Shaping a nanobody against a clostridial CpXC domain protein

The starting design is a 121-residue nanobody that lays its CDR3 loop across the β-strands of a CpXC domain-containing protein from Clostridia, with CDR1 and CDR2 on either flank. All structures and binding effects described here are computed; none is measured.

Target sequence: MGLWGKDIARTKYVGQVYVDQLSSVKKEKETLQRIAVRCENCGNNDYYSIYETSRLFRVLNISLVQCDTVYYFSCPECNFGFKLELEEFKVLEQIALINSKYLEGHISKSEFESSLRSM

Starting nanobody: QVQLQESGGGLVQAGGSLRLSCAASGRTSSLYIMGWFRQAPGTEREFVAAINLDDGRTYYADSVKGRFTISIDKAKNTVYLQMNSLKPEDTAVYYCAADYTGFISYDMDYWGQGTQVTVSS

Predicted complex (target, then binder):
């Protein structure tokens, strides 16, 4: 790895989750119990951004191989974050995807609400 | 894979100034954020300041905003914390931290051993 490659970190924006959605899901899913509803650094109570950061390197300068991945729940106001377990990320990712589909006009308000309920 | 070494701590009178340094060595090209945390005896570790190494954005805890300034010398892989108008409540062990994500958390990948700052009244 280090002999042939150079570490390159890539951060991908996954989407956003609103505090009221987080509050609702926490009542029904034990998976998110350790996730704070409000930002523990600045008290933000609007939404959080979800990110995926991967470390990549080049093999023989011709291809990229992913070494590891971390998932991040971040406050957009102060950049303070929380590293997610994979199980936590999967739940939050589903919410973010539903939000993105609605915001981009791909589903109706009725479909949006139904999708969140069926989680 | 990354080593962090703090320096510049010491004893100072209230109202005084200190500058902390954190030199990074090893695989430093993987780092995207560096910053400072502090911990006083009997308390939880708390965030102080951080700088994003890619875009230079800085972040501060409210308790130090306007008094502390974080900066970086990329050529030396060194981050500085200029601490002005020091108060007794700033007394703590100051830890340098770094991560390959661009995010601030209490779960950073790399930590230094700490440097003591003591502010006497």
């Amino acid at each position: 790895m280090g002999l042939w490659g150079k570490d390159i970190a890539r951060t991908k924006y996954v989407g956003q989750v609103y505090v009221d959605q987080l509050s609702s899901v926490k009542k029904e899913k034990e998976t998110l119990q350790r996730i704070a509803v409000r930002c523990e650094n600045c008290g933000n109570n609007d939404y959080y951004s979800i990110y995926e950061t991967s470390r990549l390197f080049r093999v023989l300068n011709i291809s990229l191989v992913q070494c590891d991945t971390v998932y991040y729940f971040s406050c957009p106001e102060c950049n303070f974050g929380f590293k997610l377990e994979l199980e936590e990320f999967k739940v939050l990712e589903q919410i973010a995807l539903i939000n993105s589909k609605y915001l981009e006009g791909h589903i109706s308000k009725s479909e949006f609400e139904s999708s969140l309920r069926s989680m | 894979q990354v080593q962090l070494q703090e320096s510049g701590g010491g004893l100072v009178q209230a109202g005084g100034s200190l500058r902390l340094s954190c030199a990074a060595s090893g695989r430093t090209s993987s780092l995207y954020i560096m910053g400072w945390f502090r911990q006083a005896p009997g308390t939880e570790r708390e965030f102080v300041a951080a700088i994003n190494l890619d875009d230079g954005r800085t972040y501060y805890a409210d308790s130090v905003k306007g008094r502390f300034t974080i900066s970086i010398d990329k050529a030396k892989n060194t981050v500085y914390l200029q601490m002005n108008s020091l108060k007794p409540e700033d007394t703590a062990v100051y830890y340098c931290a770094a991560d390959y994500t661009g995010f601030i958390s209490y779960d950073m990948d790399y930590w230094g051993q700490g440097t003591q700052v003591t502010v006497s009244s």

Residues are numbered consecutively along each chain, without an antibody numbering scheme. In CDR3, Ile104 forms backbone hydrogen bonds with target Asn79 and Gly81, while Asp99 and Asp109 pair with target Lys83. In CDR1, Arg27 makes a salt bridge to target Asp7. Each mutant is built from, and compared with, the working design, meaning the best so far.

Does Tyr32→Phe in CDR1 make the binder stick better? No, predicted binding stays roughly where it was. The ring still rests against target Ala9 but, lacking a hydroxyl, no longer hydrogen-bonds to its backbone. That bond appears dispensable, and Tyr32 stays.

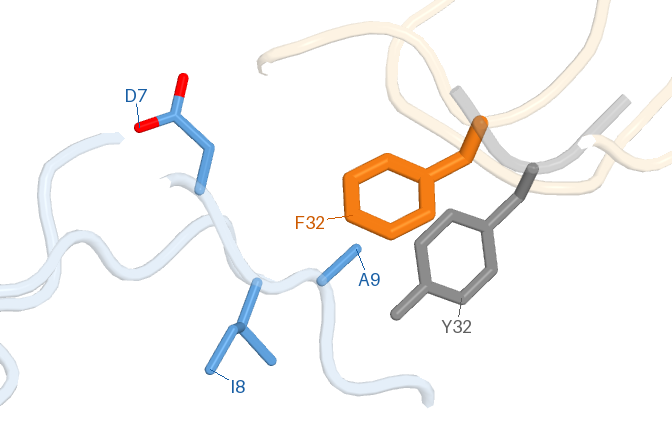
Tyr32→Phe beside target Asp7, Ile8 and Ala9, with the old side chain gray, the new one orange and target residues blue. Only one of the repeated predictions is pictured each time, with dashes for its possible hydrogen bonds; the discussion ignores those that don't recur across predictions.

Does Ser30→Lys in CDR1 enhance binding? No, computed binding is essentially unaltered. Like serine, lysine touches target Asp7, but it also brings a positive charge near target Arg55. Attraction and repulsion may cancel, and the substitution is set aside.

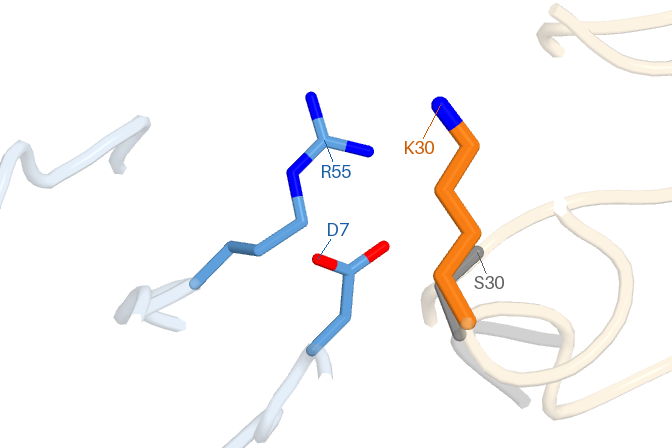
Ser30→Lys with target Asp7 and Arg55.

How does Phe103→His in CDR3 fare? About equally, by prediction. Phenylalanine lies against target Thr11, Tyr51, Tyr72 and Ser74. Histidine loses Thr11, keeps both tyrosines and hydrogen-bonds to Ser74, suggesting that a smaller, polar ring can serve here too. Phe103 remains.

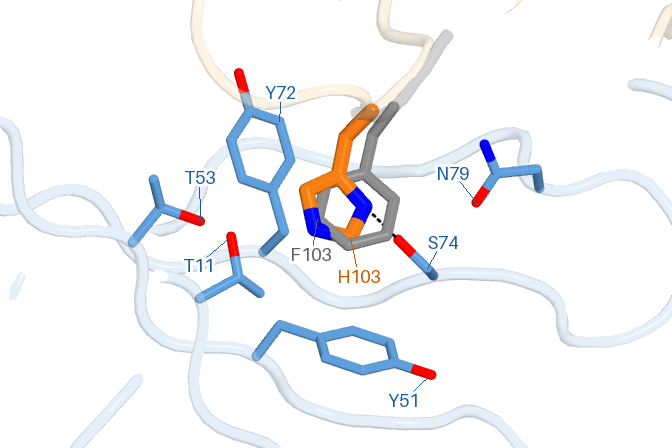
Phe103→His among target Thr11, Tyr51, Thr53, Tyr72, Ser74 and Asn79.

Does Tyr59→Met in CDR2 help, hurt or do neither? It is predicted to be neutral. Methionine keeps tyrosine's contact with target Asn79 but loses Cys78. The binder moves, gaining contacts with target Trp4 and Gly5 while its Ile104 loses the backbone bond to target Asn79. The trade is not carried forward.

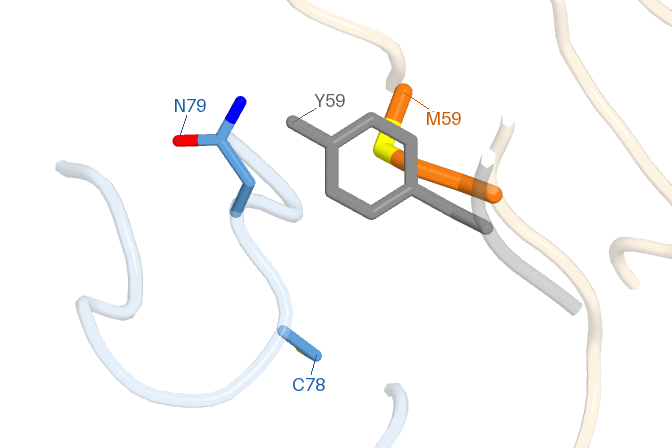
Tyr59→Met near target Cys78 and Asn79.

Would Tyr32→Arg improve the binder's grip? No, modelled binding holds about steady. Arginine gives up both the hydrogen bond and the packing at target Ala9 and finds no lasting partner, while binder Tyr100 picks up contact with Ala9. Position 32 seems to contribute little, and the working design is unchanged.

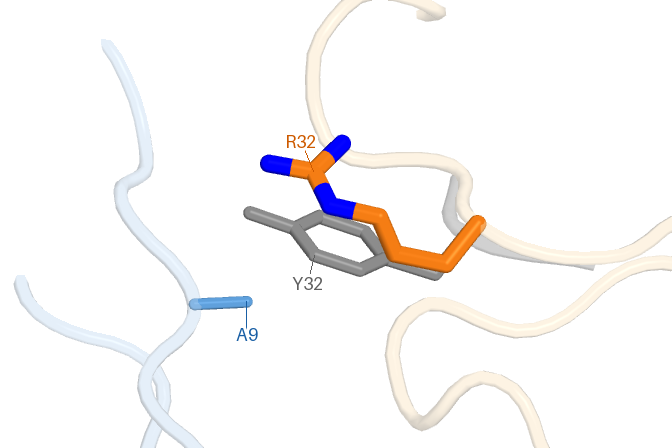
Tyr32→Arg with target Ala9.

Does Met108→Ala in CDR3 strengthen binding? No, the prediction is much the same. Neither side chain touches the target consistently. Binder Tyr100 loses its hydrogen bond to target Asp68, and binder Phe103 its contact with target Thr11, at no evident cost. Met108 is retained.

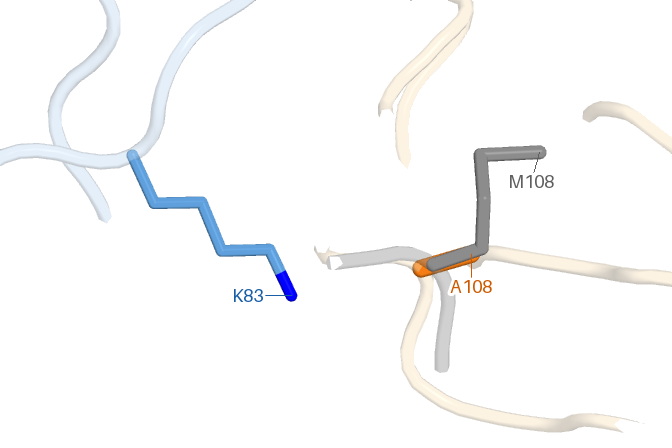
Met108→Ala with target Lys83.

How does Gly102→Pro in CDR3 compare? It is predicted to fare better. Proline preserves glycine's backbone hydrogen bond to target Asn79 and adds a ring that rests on target Thr11. Binder Tyr100 meanwhile trades its bond to target Asp68 for contact with Ala9. Proline also restricts backbone motion, so it may hold the loop in a shape suited to the target. Pro102 enters the working design.

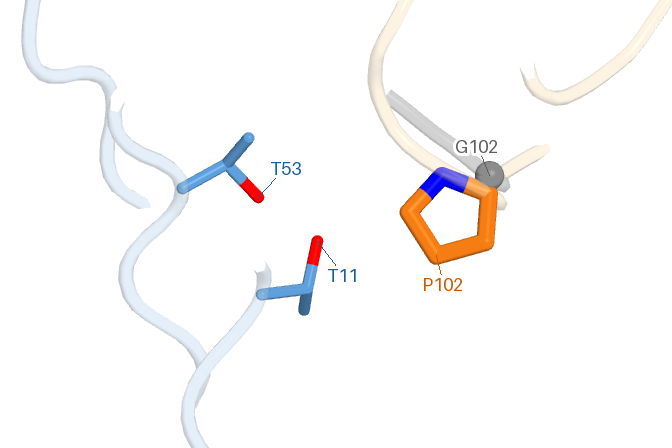
Gly102→Pro beside target Thr11 and Thr53.

Is Phe103→Lys helpful, harmful or neutral? It hurts predicted binding. Lysine keeps target Tyr72 and reaches Phe82, but abandons Thr11, Tyr51 and Ser74. Since histidine was tolerated, this patch probably prefers a flat ring to a flexible, charged chain. Phe103 stays.

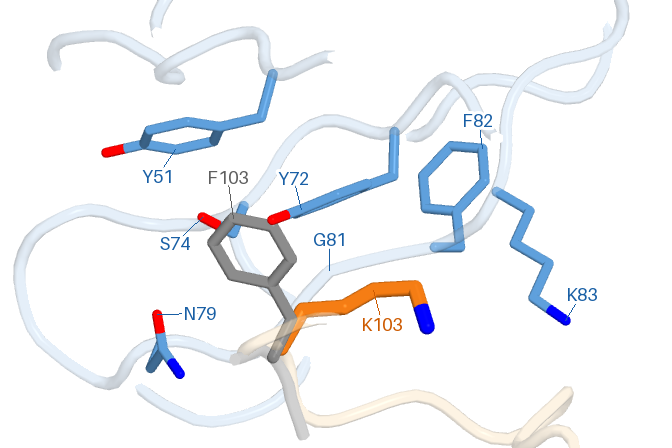
Phe103→Lys among target Tyr51, Tyr72, Ser74, Asn79, Gly81, Phe82 and Lys83.

Does Thr101→Gly in CDR3 make the binder hold more tightly? Yes, it improves predicted binding. Threonine sits against target Thr53 and Tyr72, which glycine only grazes. Elsewhere, binder Asp99 regains its salt bridge to target Lys83 and binder Tyr59 hydrogen-bonds to target Asn79, though binder Tyr100 loses target Ala9 and Thr53. Removing the side chain may let the loop settle more comfortably on the strands. Gly101 is carried forward.

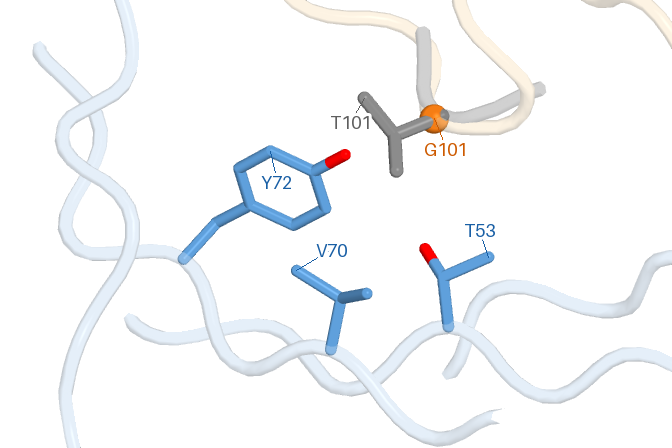
Thr101→Gly with target Thr53, Val70 and Tyr72.

Does Tyr100→Arg in CDR3 enhance binding? Yes, computed binding is enhanced. Both side chains lie against target Arg55, and the new one puts like charges close together. Arginines can stack through their flat guanidinium groups, but the contacts do not clearly explain the gain. Arg100 joins the working design.

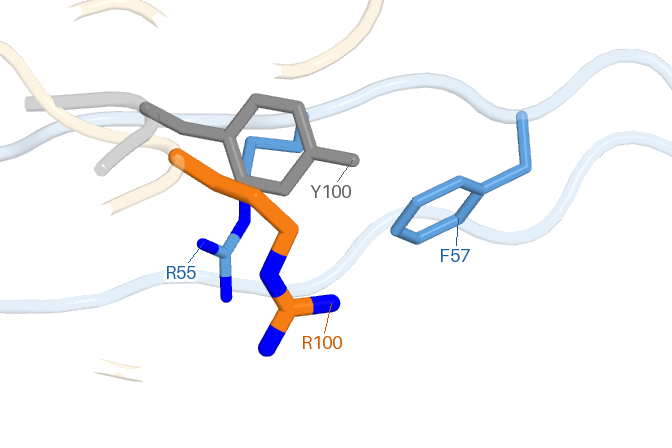
Tyr100→Arg near target Arg55 and Phe57.

How does Ser29→Phe in CDR1 fare? Far worse, by prediction. Serine only brushes target Gly5, Lys6 and Asp7, whereas phenylalanine leans on Lys6. The added contact does not account for so large a loss; the bulky ring may disturb how CDR1 sits. Ser29 is kept.

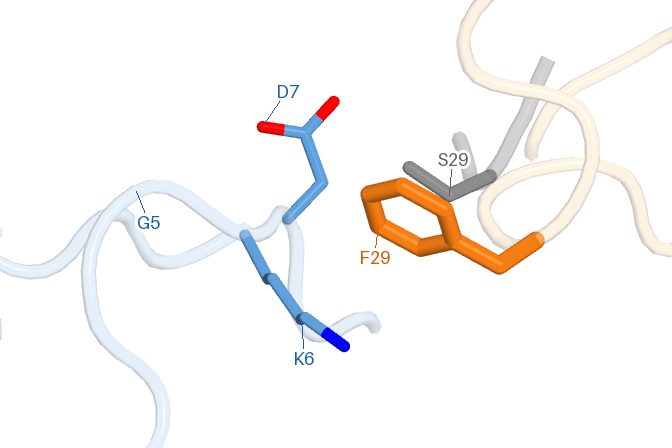
Ser29→Phe beside target Gly5, Lys6 and Asp7.

Does Tyr32→Gly/Tyr59→Trp/Ser105→Thr/Asp107→Glu help, hurt or do neither? It is predicted to help. Gly32 gives up target Ala9, and Trp59 keeps target Asn79 but loses Cys78. In CDR3, Thr105 exchanges serine's contact with target Phe82 for a hydrogen bond to the Gly81 backbone, while Glu107 keeps the backbone bond to target Lys83 without the packing. The binder also repositions: its Ser29 now bonds to the backbone of target Asp7, and its Arg100 reaches target Thr53 and Val70. No single substitution can take the credit, and all four are carried forward.

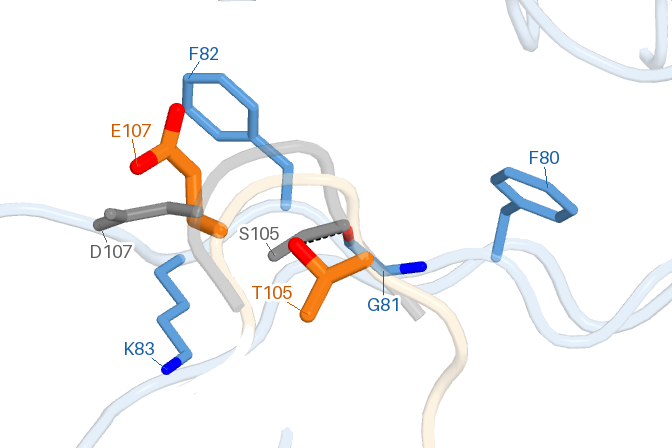
Ser105→Thr and Asp107→Glu with target Phe80, Gly81, Phe82 and Lys83.

Would Gly101→Ser make the binder stick better? No, it makes predicted binding worse. In the working design, the Gly101 backbone hydrogen-bonds to target Tyr72. Serine replaces this bond with packing against target Thr53 and Tyr72, and binder Arg100 comes away from target Arg55 and Val70. Even a small side chain seems to crowd this spot, so glycine stays.

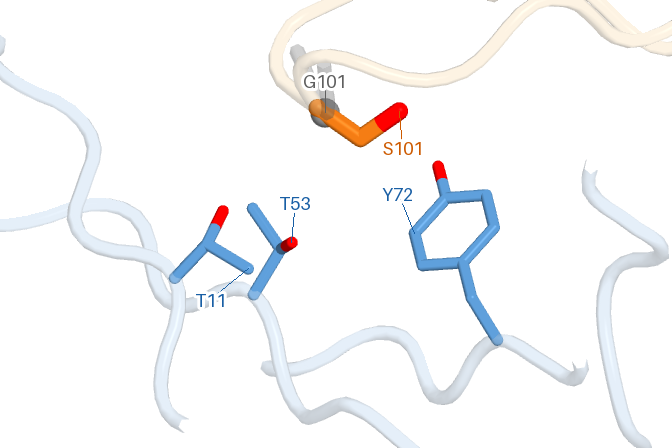
Gly101→Ser with target Thr11, Thr53 and Tyr72.

Does Gly101→Asn strengthen binding? No, it greatly reduces modelled binding. Asparagine hydrogen-bonds to target Thr53 and touches Tyr72, but the backbone bond to Tyr72 is gone. Binder Arg100 loses target Thr53, and CDR1 loses contacts with target Asp7 and Ile8. Glycine, which is retained, outperforms threonine, serine and asparagine here, suggesting that room for the backbone matters more than added contacts.

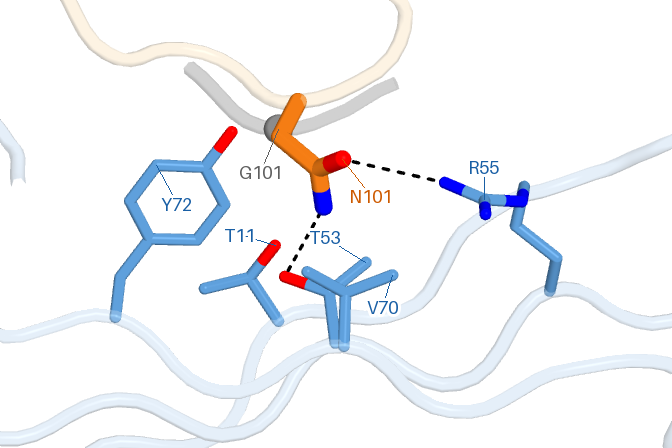
Gly101→Asn among target Thr11, Thr53, Arg55, Val70 and Tyr72.

How does Ser29→Gly/Arg100→Leu/Thr105→Phe/Tyr106→Trp compare? It is predicted to fare worse. Gly29 loses the hydrogen bond to target Asp7, and Leu100 keeps target Thr53 but swaps Arg55 and Val70 for Ala9. Phe105 trades the bond to target Gly81 for broad contact with Tyr72 and Gly81 through Lys83, while Trp106, like tyrosine, lies on target Phe80. Binder Asp109 and Tyr110 lose their polar links to target Arg55, as does binder Asp99 to target Tyr72. The extra packing may not repay these losses, but no one substitution can be blamed. None is adopted.

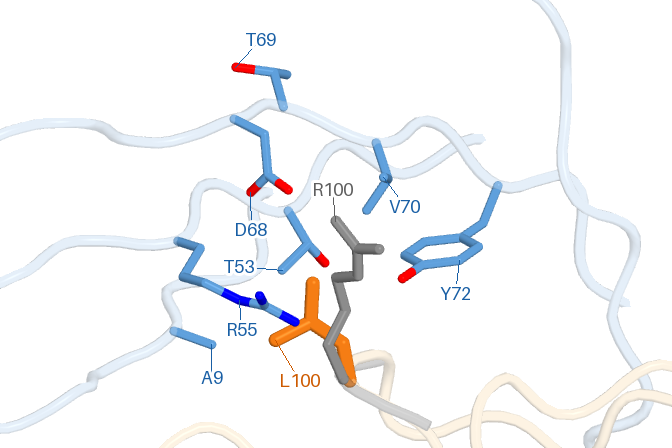
Arg100→Leu with target Ala9, Thr53, Arg55, Asp68, Thr69, Val70 and Tyr72.

Is Ser30→Thr helpful, harmful or neutral? Neutral, by prediction. Serine now hydrogen-bonds to target Asp7 and touches Ile8. Threonine keeps both neighbours and adds Arg55, but loses the hydrogen bond, and binder Asp109 loses its salt bridge to target Arg55. Ser30 remains.

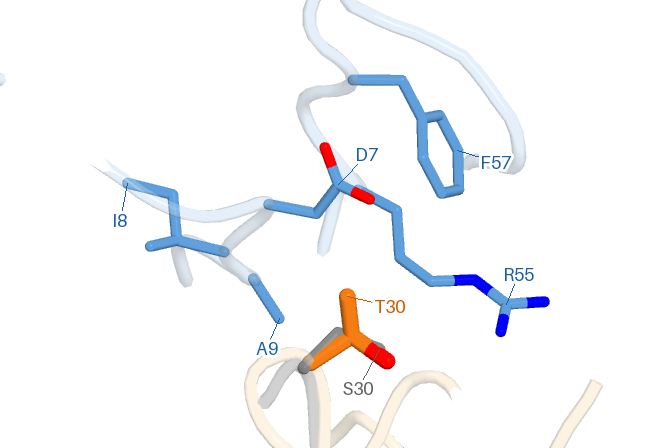
Ser30→Thr with target Asp7, Ile8, Ala9, Arg55 and Phe57.

Does Ser30→Leu improve the binder's grip? No, predicted binding stays about level. Leucine touches target Asp7, Ile8 and Arg55 but cannot make serine's hydrogen bond. Binder Arg100 and Asp109 both part from target Arg55, while binder Arg27 approaches it. Nonpolar contact may offset the losses, and the working design stands.

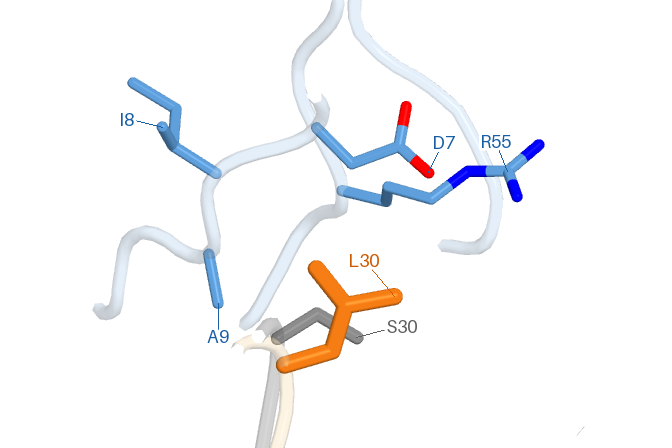
Ser30→Leu beside target Asp7, Ile8, Ala9 and Arg55.

Does Ser30→Phe enhance binding? No, computed binding is effectively unaltered. The ring also meets target Asp7, Ile8 and Arg55, at the expense of serine's hydrogen bond and the salt bridge from binder Asp109 to target Arg55. Position 30 appears to accept charged, polar and bulky side chains alike, and serine is kept.

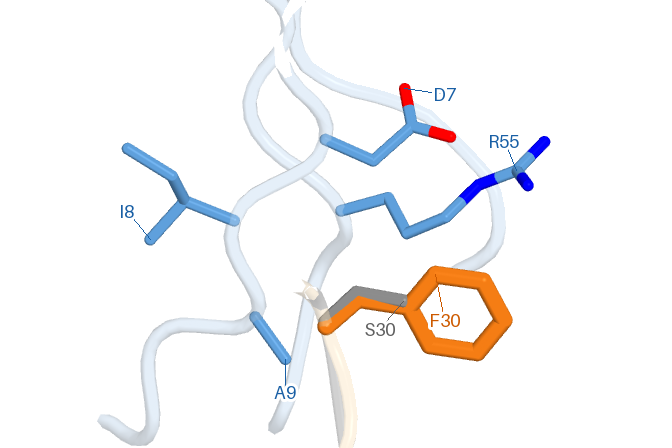
Ser30→Phe with target Asp7, Ile8, Ala9 and Arg55.

The best design overall carries Tyr32→Gly/Tyr59→Trp/Tyr100→Arg/Thr101→Gly/Gly102→Pro/Ser105→Thr/Asp107→Glu. It is predicted to bind far better than the starting design, and its interface is modelled with confidence.

Final nanobody: QVQLQESGGGLVQAGGSLRLSCAASGRTSSLGIMGWFRQAPGTEREFVAAINLDDGRTWYADSVKGRFTISIDKAKNTVYLQMNSLKPEDTAVYYCAADRGPFITYEMDYWGQGTQVTVSS

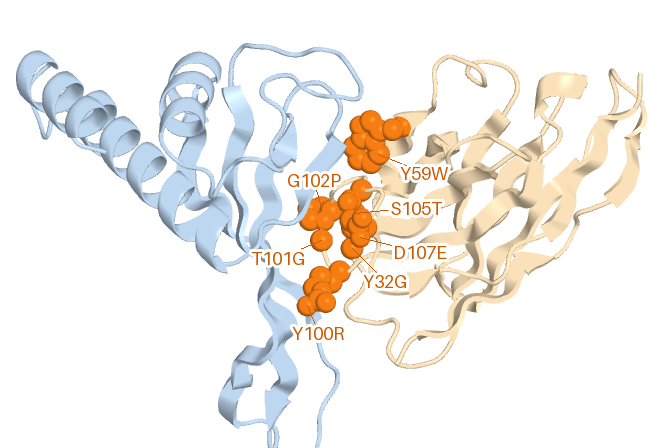
The whole final complex, with the target pale blue, the binder pale orange and side chains that differ from the start as orange spheres.

The predictions favor a binder whose CDR3 fits closely against this target's strands. That means glycine at 101, its backbone bonded to target Tyr72; proline at 102, against target Thr11; a ring at 103, against target Tyr51 and Tyr72; and arginine over tyrosine at 100, beside target Arg55. Around this core, binder Ile104, Thr105 and Glu107 hydrogen-bond along target Asn79 to Lys83, binder Phe47 and Tyr106 cover target Phe80, and acidic Asp99 and Asp109 pair with target Lys83, though none of these is tested alone. In CDR1, Arg27 and a small serine at 29 hold target Asp7, while positions 30 and 32 are permissive. The predictions argue against the side chains tried at 101, lysine at 103 and a bulky ring at 29.